# A nanobody against a sigma-70 region 4 domain

The surface this binder covers is mostly helical, with glutamates, exposed phenylalanines and a short histidine-bearing loop. It belongs to an RNA polymerase sigma-70 region 4 domain-containing protein from an Oscillospiraceae bacterium. The binder is a nanobody (VHH), which meets it with the loops CDR1, CDR2 and CDR3 and part of its framework.

Target sequence: MDKQEQKKQYLSAYLLQEAKIERLKRMIDKNPANEKLYKEYIEKSQKIRTEIEEKISAVDDELLSELLFQKYVFGHTLEQVGYIINYSKRQTERLHRKALEKLIL

Starting nanobody: QVQLVESGGGLVQAEGSLRLSCLVSGDVPDTVLLGWYRQAPGKQREFVARILSPRAIAYADSVRGRFTISKDNSKKTLYLQMGSLQPEDTAVYYCRLLSLVVYWGQGTQVTVSS

Backbone model:
């Protein structure tokens, strides 16, 4: 299927893993006896987040890499990213597509 | 809130070295992207280097091999070791912290004489 869509799915996992980690931390608080198991799941989720961060950082264009951090790590919409990087919504959408093109999985 | 304070700028001769520091204070989020930017007179502010972790570092092409970004989490300090300085490196250098909000420092002047 479309490479752009595959890359969006990959990057979207970041915030899902963040939410999973927060849930697991709450589960440790409720069930301390399972702490070792839940910490193993947390470590796996943190590894996924770290891999995504490294892939975004490897994009060879500072603006494009920042756009990906803003959208997928910090959870902004493309409109919000546009305000942050001082580009119109339309230009930010074009930059988003270019950033995904440069992203290497 | 987060505050960023740069230091270590000054006047240096070409081929010299400087080390910039940026002290990060306040309520700092767990995940932050720290970086250095610079602005020469009459030019737009440009990217120099950024660090998320020791394995997630990036440099502008113009400084790759000459500058080294690092951080010391225990001292809450971001560093930029600048070597082989040239007059073209003359600029105000800014520390930047990216999270849900972007924070900038006040800047520190670096002047490289020929």
């Amino acid at each position: 299927m479309d490479k752009q869509e595959q890359k969006k799915q990959y990057l979207s996992a970041y915030l899902l893993q963040e939410a999973k980690i927060e849930r697991l931390k709450r589960m440790i608080d409720k069930n301390p006896a399972n702490e070792k198991l839940y910490k193993e799941y947390i470590e796996k989720s943190q590894k996924i987040r770290t891999e995504i961060e490294e892939k975004i950082s490897a994009v060879d264009d500072e603006l494009l890499s920042e756009l990906l951090f803003q959208k997928y790590v910090f959870g902004h919409t493309l409109e919000q990213v546009g305000y942050i990087i001082n580009y119109s919504k339309r230009q930010t959408e074009r930059l988003h597509r270019k950033a995904l093109e440069k992203l290497i999985l | 809130q987060v505050q960023l304070v740069e230091s270590g700028g000054g006047l240096v001769q070409a081929e010299g070295s400087l080390r910039l520091s940026c002290l990060v204070s306040g309520d700092v989020p767990d995940t932050v992207l720290l970086g250095w930017y610079r602005q020469a007179p009459g030019k737009q502010r440009e990217f120099v280097a950024r660090i998320l972790s020791p394995r997630a570092i990036a440099y502008a092409d113009s400084v790759r091999g000459r500058f080294t970004i690092s951080k010391d989490n225990s001292k809450k300090t971001l560093y930029l070791q600048m070597g082989s300085l040239q007059p073209e490196d003359t600029a105000v250098y800014y520390c930047r912290l990216l999270s849900l909000v972007v924070y900038w420092g006040q800047g520190t002047q670096v002047t490289v004489s020929s």

All structures and binding effects here are predictions from computer-generated interfaces, not measurements. Residues are numbered sequentially along each chain, not by an antibody scheme. Every mutation is in the binder, and each mutant is made from, and compared with, the best design so far.

## CDR3 and CDR1

The binder's Leu100, in CDR3, hydrogen-bonds through its backbone to the target's His76. Is Leu100Ile predicted to be deleterious to binding? No, it is about neutral, and the starting design stays in place. Isoleucine rests against His76 without the hydrogen bond, so the exact shape of this greasy side chain seems to matter little.

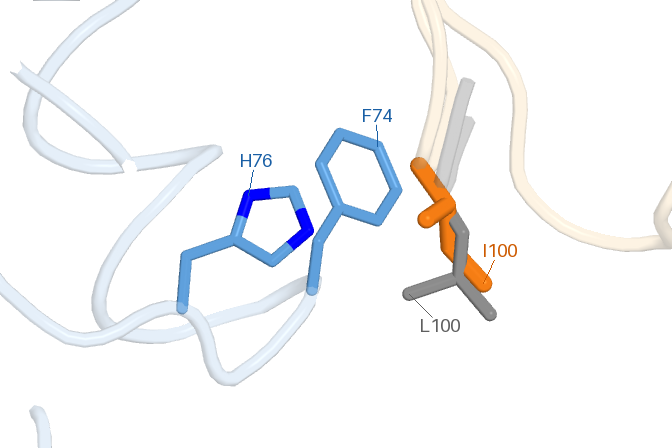
Leu100Ile beside the target's Phe74 and His76, with the old side chain gray, the new one orange and target residues blue. In every panel, a dashed line is a polar contact in that particular model; a bond that most other predictions lack is treated as absent in the text.

In CDR1, Thr31 only grazes the target's Tyr14, Arg49, Glu53, Val73 and Phe74. How does Thr31Arg alter the predicted interaction? It enhances it, and this mutant becomes the best design so far. Arginine forms a salt bridge with the target's Glu18, hydrogen-bonds to the backbone of Val73 and lies against Phe74. Its length and charged tip probably reach partners that threonine cannot.

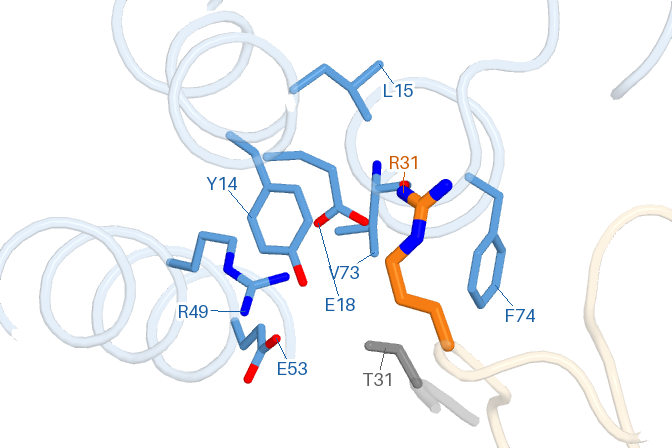
Thr31Arg among the target's Tyr14, Glu18, Arg49, Glu53, Val73 and Phe74.

Ser99, in CDR3, makes only glancing contact with the target's Gln70, Phe74 and His76. After Ser99Thr, is the binder expected to bind more or less avidly? Apparently neither, so serine stays. Threonine gains a backbone hydrogen bond to the target's Gln70, but exchanging one small hydroxyl side chain for another seems to change little overall.

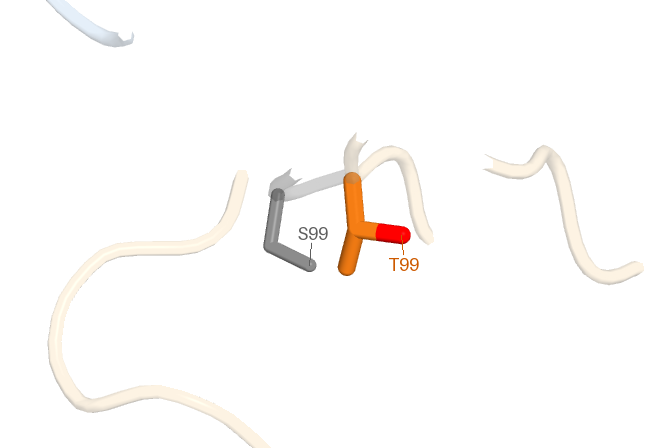
Ser99Thr, with no target residue near enough to be drawn.

With Arg31 in place, the binder's Leu100 leans on the target's His76. Is Leu100Asn tolerated without loss of predicted affinity? Yes, and predicted affinity even improves, making this the best design so far. Asparagine itself hardly meets His76. However, the backbone of the binder's Ser99 now hydrogen-bonds to that histidine, and the binder's Val102 settles against the target's Ile84. The binder's Tyr37 loses its hydrogen bond to the target's Glu62, while a like-charge approach between binder Asp61 and target Asp60 disappears. The benefit may therefore be indirect, arising from how CDR3 sits.

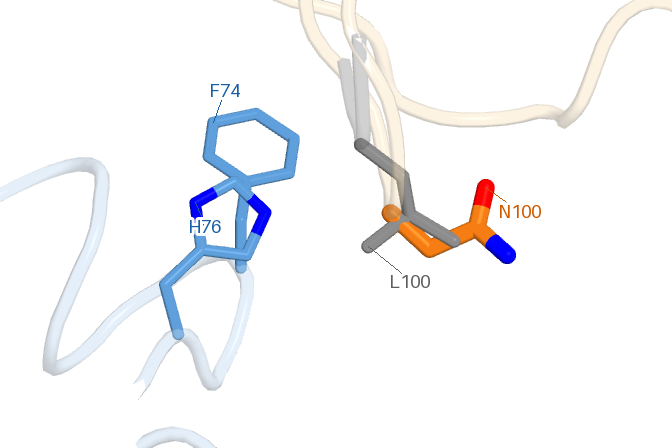
Leu100Asn near the target's Phe74 and His76.

Also in CDR3, Leu98 presses against the target's Gln70 and Phe74. Is Leu98Gly likely to hurt the interaction? Yes, it is predicted to hurt badly, and leucine is kept. Glycine scarcely reaches Phe74, and the binder's Ser99 and Val102 lose their contacts, although its Tyr37 regains the bond to target Glu62. Removing the side chain probably leaves a hydrophobic gap and loosens the loop.

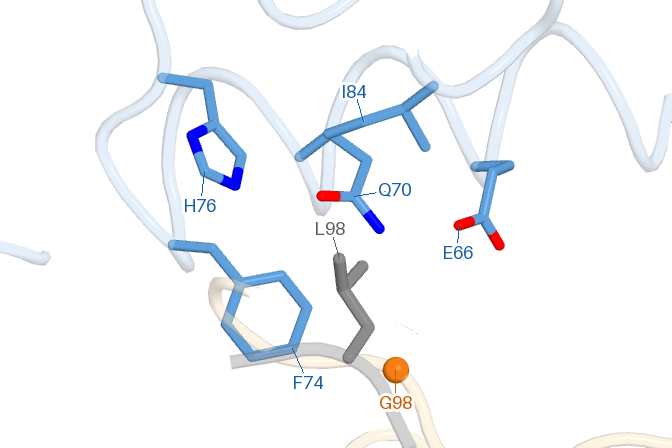
Leu98Gly with the target's Glu66, Gln70, Phe74, His76 and Ile84.

## The helix from Glu62 to Phe74 and its flanks

In CDR2, Leu52 sits against the target's Glu53 and Phe69. With Leu52Arg, does predicted binding drop? Yes, steeply, and the mutant is set aside. No reliable bound arrangement emerges, so its contacts cannot be read. The nearby glutamate might seem to invite arginine, but a charge probably suits the aromatic surface of Phe69 poorly.

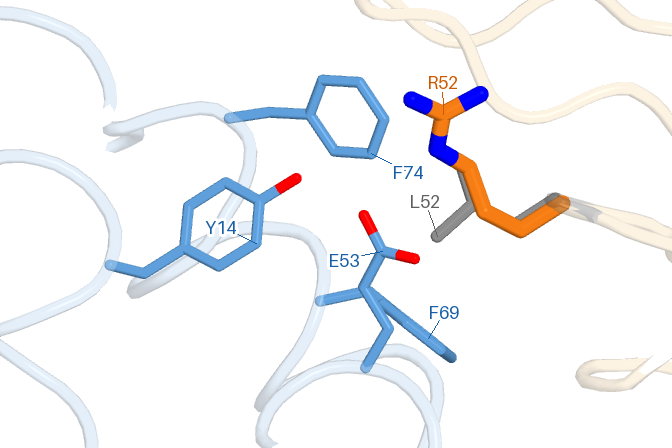
Leu52Arg, laid onto the earlier design's pose, with the target's Tyr14, Glu53, Phe69 and Phe74.

Leu33, in CDR1, nestles against the target's Phe69 and Phe74. Is Leu33Lys deleterious to predicted binding? Yes, severely, so leucine remains. The mutant cannot be placed on the target with confidence. A plausible reason is that lysine trades a close hydrophobic fit for a charge that is costly to bury.

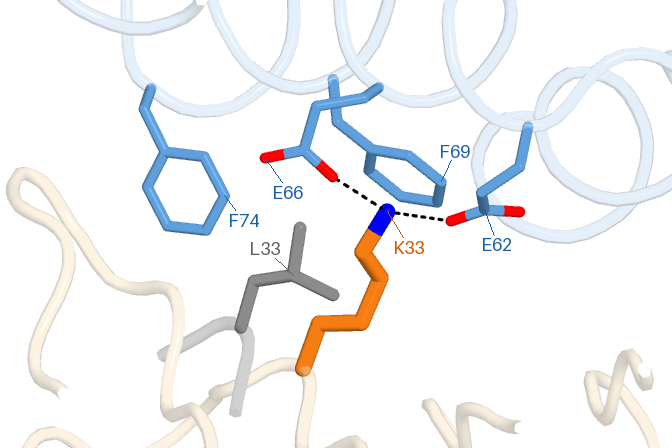
Leu33Lys with the target's Glu62, Glu66, Phe69 and Phe74.

The binder's Arg50, in CDR2, hydrogen-bonds to the target's Ser65 and to the backbone of Glu62. How does Arg50His alter the modelled interaction? It greatly diminishes it, and the mutation is dropped. The model finds no dependable way to seat this binder. Histidine is shorter and mostly uncharged, and probably cannot reproduce arginine's bonds on this acidic helix.

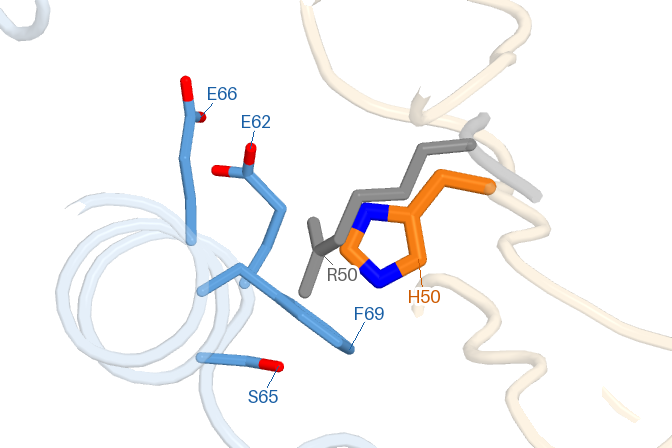
Arg50His facing the target's Glu62, Ser65, Glu66 and Phe69.

Arg96, in CDR3, forms a salt bridge with the target's Glu66. After Arg96Lys, is binding predicted to be more or less avid? Less avid, it seems, so arginine stays. Lysine keeps the salt bridge and the binder's Tyr37 regains target Glu62, but the binder's Ser99 and Val102 lose hold of the target's His76 and Ile84. Charge alone appears insufficient, and arginine's broad, flat tip may help position CDR3.

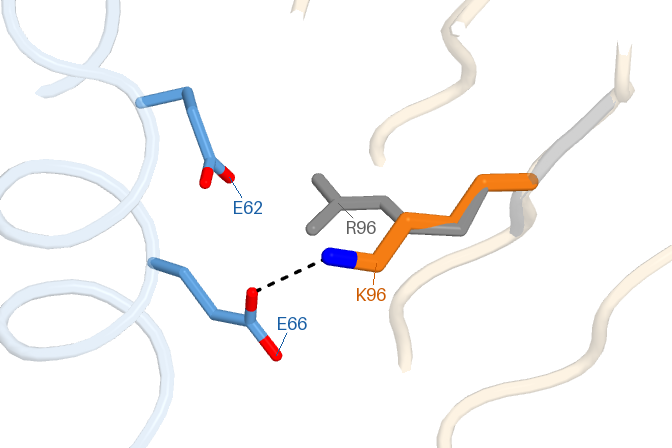
Arg96Lys with the target's Glu62 and Glu66, the old binder laid onto the new pose.

In the best design so far, the binder's Arg31 has a different modelled position: it lies against and hydrogen-bonds to the target's Tyr14, and forms a salt bridge with Glu53, close to the like-charged Arg49. Is Arg31Met tolerated without loss of predicted affinity? No, the predicted loss is large, and arginine is retained. No convincing complex emerges. Methionine is long and flexible too, which suggests that arginine's charged, hydrogen-bonding tip is what counts.

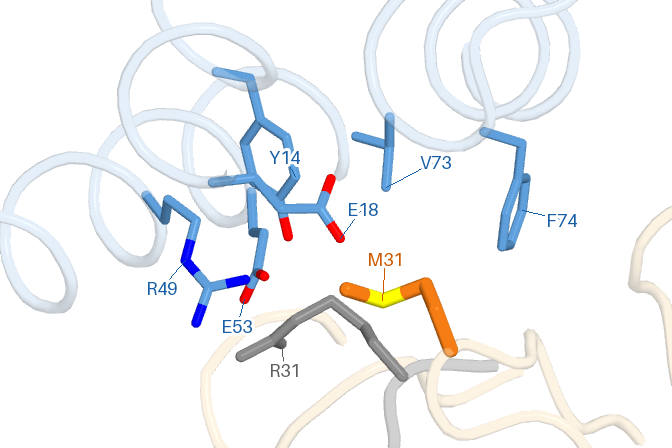
Arg31Met among the target's Tyr14, Glu18, Arg49, Glu53, Val73 and Phe74.

The binder's Ser53, in CDR2, just brushes the target's Glu53. Is Ser53Pro likely to hurt the interaction? Yes, the prediction is plainly worse, and serine stays. Proline makes no lasting contact with the target. So light a touch hardly explains the loss; proline may instead constrain the loop, especially with the binder's Pro54 next door.

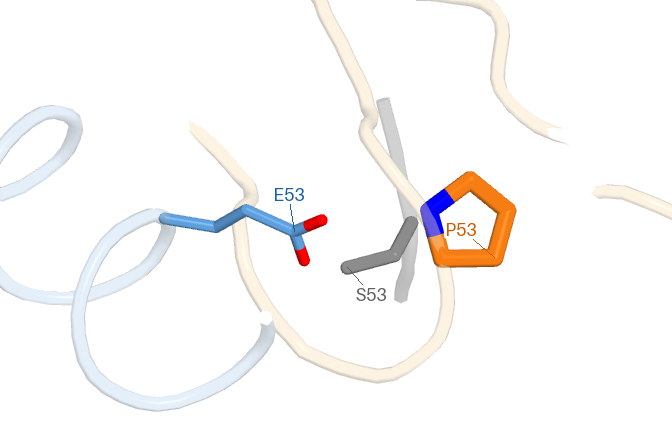
Ser53Pro beside the target's Glu53.

Back in CDR1, Leu33 rests on the target's Phe69 and Phe74. With Leu33Phe, does predicted binding drop? Yes, sharply, and the mutant is discarded. The binder shifts, and the new ring meets the target's Ser57 and Phe69 but not Phe74. The binder's Leu52 comes off Phe69, and its Ser99 and Val102 leave the target's His76 and Ile84. New hydrogen bonds, from binder Arg50 to the backbone of target Ser57 and from the Ser99 backbone to target Gln70, do not compensate. Taken with the lysine result, this suggests a site that needs a hydrophobic side chain of about leucine's size.

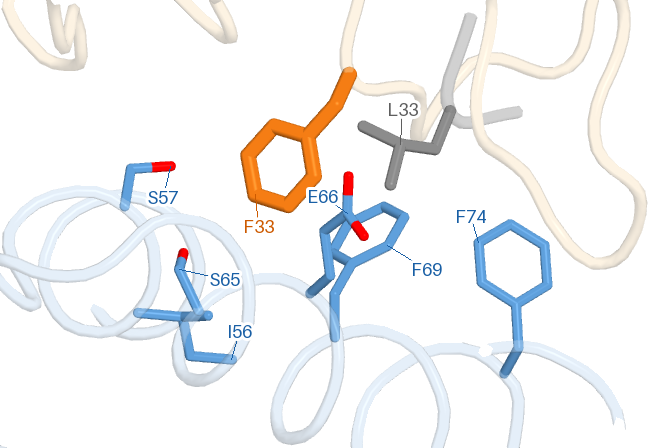
Leu33Phe with the target's Ile56, Ser57, Ser65, Glu66, Phe69 and Phe74.

## The rims at Glu54 and His76

Arg55, in CDR2, lies along the target's Glu54 and forms a salt bridge with it. Is Arg55Asn predicted to be deleterious? No, it is roughly neutral, and the best design so far is unchanged. Asparagine still touches Glu54 and hydrogen-bonds to it. A neutral polar partner seems sufficient here, perhaps because water weakens salt bridges at the edge of an interface.

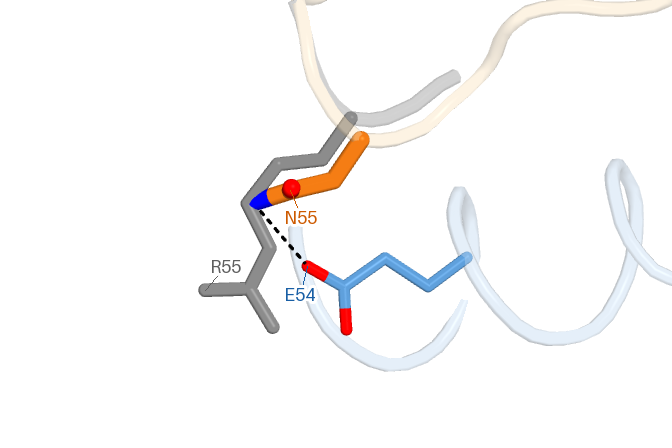
Arg55Asn beside the target's Glu54.

Nearby, the binder's Ser53 has only its faint contact with the target's Glu53. How does Ser53Lys alter the predicted interaction? It leaves it essentially unaltered, and lysine is not adopted. The new side chain lies against the target's Glu53, forms a salt bridge with it and hydrogen-bonds to Thr50. These gains may be offset by the cost of immobilizing a flexible, well-hydrated side chain.

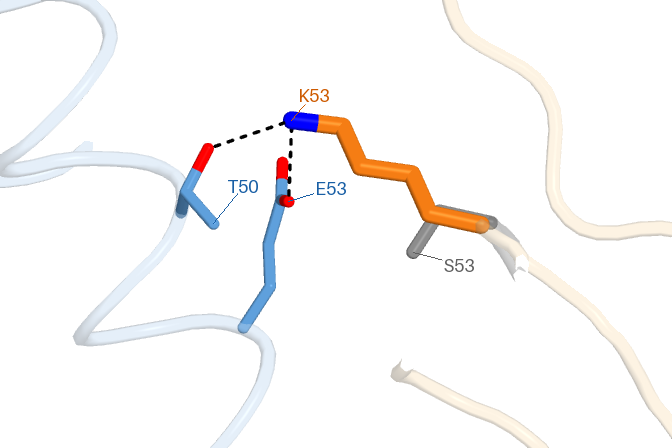
Ser53Lys with the target's Thr50 and Glu53.

At the CDR3 rim, the backbone of Ser99 hydrogen-bonds to the target's His76. After Ser99Asp, is the binder expected to bind more or less avidly? Much less avidly, it seems, so serine stays. Aspartate only skims the target's Phe74 and His76, and the binder's Val102 parts from target Ile84. Since threonine was tolerated in an earlier design, the trouble is probably a negative charge beside an aromatic ring on an already acidic face.

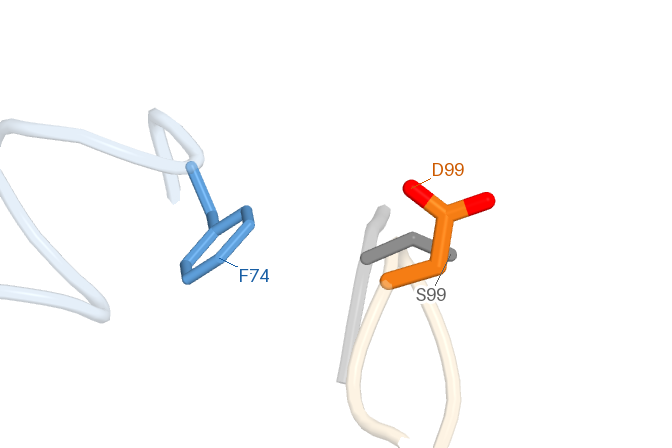
Ser99Asp near the target's Phe74.

## Around Phe69

The binder's Leu52 spans the target's Glu53 and Phe69. Is Leu52Val tolerated without loss of predicted affinity? No, predicted affinity falls, and valine is not kept. It touches the same target residues, but the binder's Ser99 and Val102 lose their contacts. The shorter side chain probably fills the space less well.

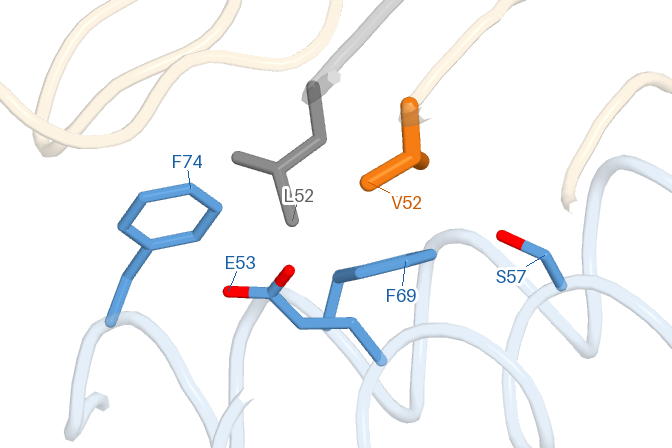
Leu52Val with the target's Glu53, Ser57, Phe69 and Phe74.

Close by, the binder's Arg50 donates hydrogen bonds to the target's Ser65 and the Glu62 backbone. Is Arg50Tyr likely to hurt the interaction? Yes, the predicted damage is heavy, and arginine remains. As with histidine, no trustworthy binding position is found. Neither ring seems able to replace a long, flexible, positively charged donor.

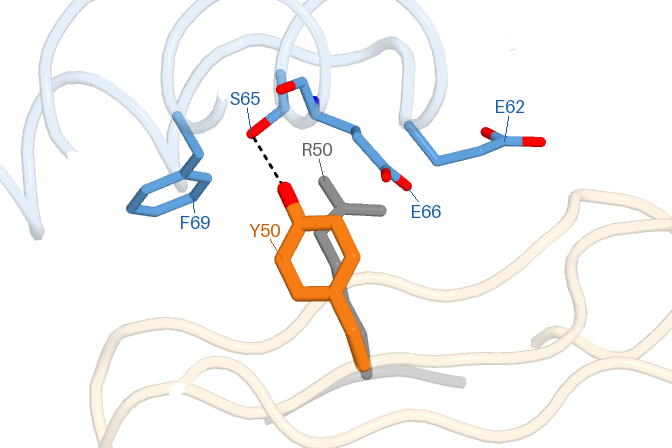
Arg50Tyr facing the target's Glu62, Ser65, Glu66 and Phe69.

In CDR1, Arg31 engages the target's Tyr14 and Glu53, with Arg49 close by. With Arg31Phe, does predicted binding drop? Yes, by a wide margin, and the mutation is rejected. The ring lies against the target's Glu53, Phe69, Val73 and Phe74, but the binder shifts. Its Leu33, Leu52 and Arg55 lose their packing against the target's Phe74, Phe69 and Glu54, respectively, though its Tyr37 and Arg50 gain hydrogen bonds to target Glu62 and the Ser57 backbone. Like methionine, phenylalanine lacks arginine's polar tip, and it also appears to displace its neighbors.

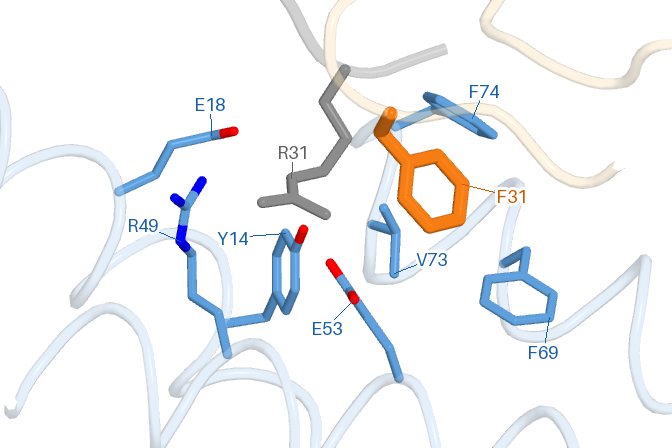
Arg31Phe among the target's Tyr14, Glu18, Arg49, Glu53, Phe69, Val73 and Phe74.

In CDR2, Leu52 again starts out against the target's Glu53 and Phe69. Is Leu52Phe deleterious to predicted binding? No, it is strongly advantageous, and this becomes the best design so far. The ring keeps those partners and extends to the target's Val73 and Phe74. The binder's Leu33 now also touches target Glu66, and its Tyr37 hydrogen-bonds to Glu62 again. Its Ser99 and Val102 lose their contacts, so these are evidently dispensable. Alongside the valine and arginine results, this suggests that the patch rewards a large, uncharged side chain coming from position 52.

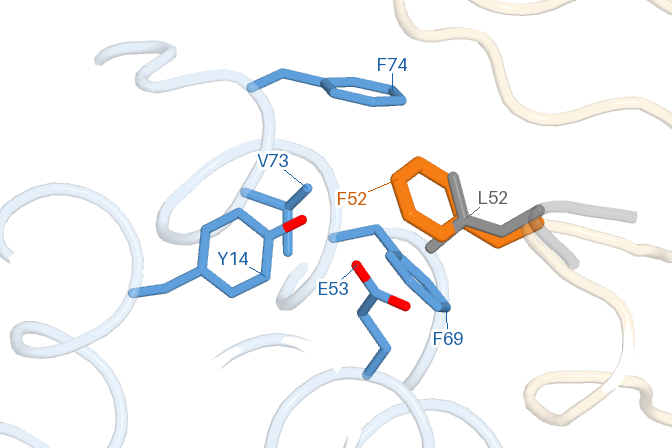
Leu52Phe with the target's Tyr14, Glu53, Phe69, Val73 and Phe74.

## What this target wants from a binder

The best design overall carries Thr31Arg, Leu52Phe and Leu100Asn. It is predicted to bind far better than the starting nanobody, and its interface is modelled with confidence.

Final nanobody: QVQLVESGGGLVQAEGSLRLSCLVSGDVPDRVLLGWYRQAPGKQREFVARIFSPRAIAYADSVRGRFTISKDNSKKTLYLQMGSLQPEDTAVYYCRLLSNVVYWGQGTQVTVSS

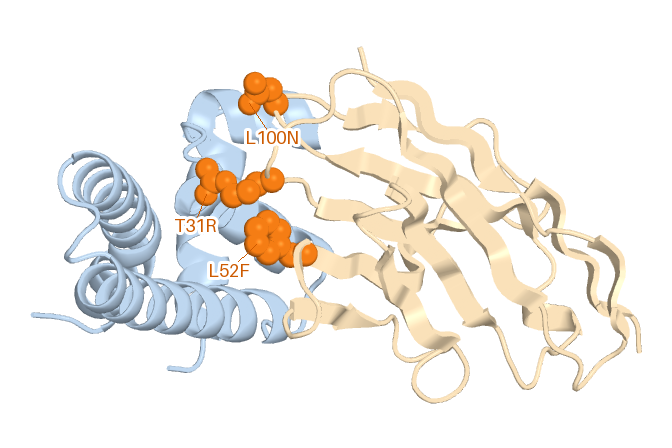
The whole final complex, with the target pale blue, the binder pale orange and the side chains that differ from the start shown as orange spheres.

The predictions favor a closely fitted hydrophobic center over the target's Phe69, Val73 and Phe74. The binder supplies it with an aromatic ring at position 52 and leucines at 33 and 98, the latter also reaching the target's Gln70 and Ile84.

Around that center, they favor arginines at binder positions 31, 50 and 96. In the final model, Arg31 pairs with the target's Glu18 and bonds to the Val73 backbone, Arg50 bonds to the target's Ser65 and the Ser57 backbone, and Arg96 pairs with the target's Glu66. The binder's framework residues Tyr37 and Phe47 cover target Glu62, though neither was varied.

The rims look more forgiving. Binder position 53 accepts serine or lysine, 55 arginine or asparagine, and 99 serine or threonine, while 100 does better with asparagine than with leucine. Extra salt bridges there do not guarantee better predicted binding.

The predictions argue against positive charge at binder positions 33 and 52, smaller side chains at 52 and 98, a bulky ring at 33, proline at 53 and aspartate at 99. They also disfavor every replacement tried for Arg31, Arg50 and Arg96, even lysine at 96.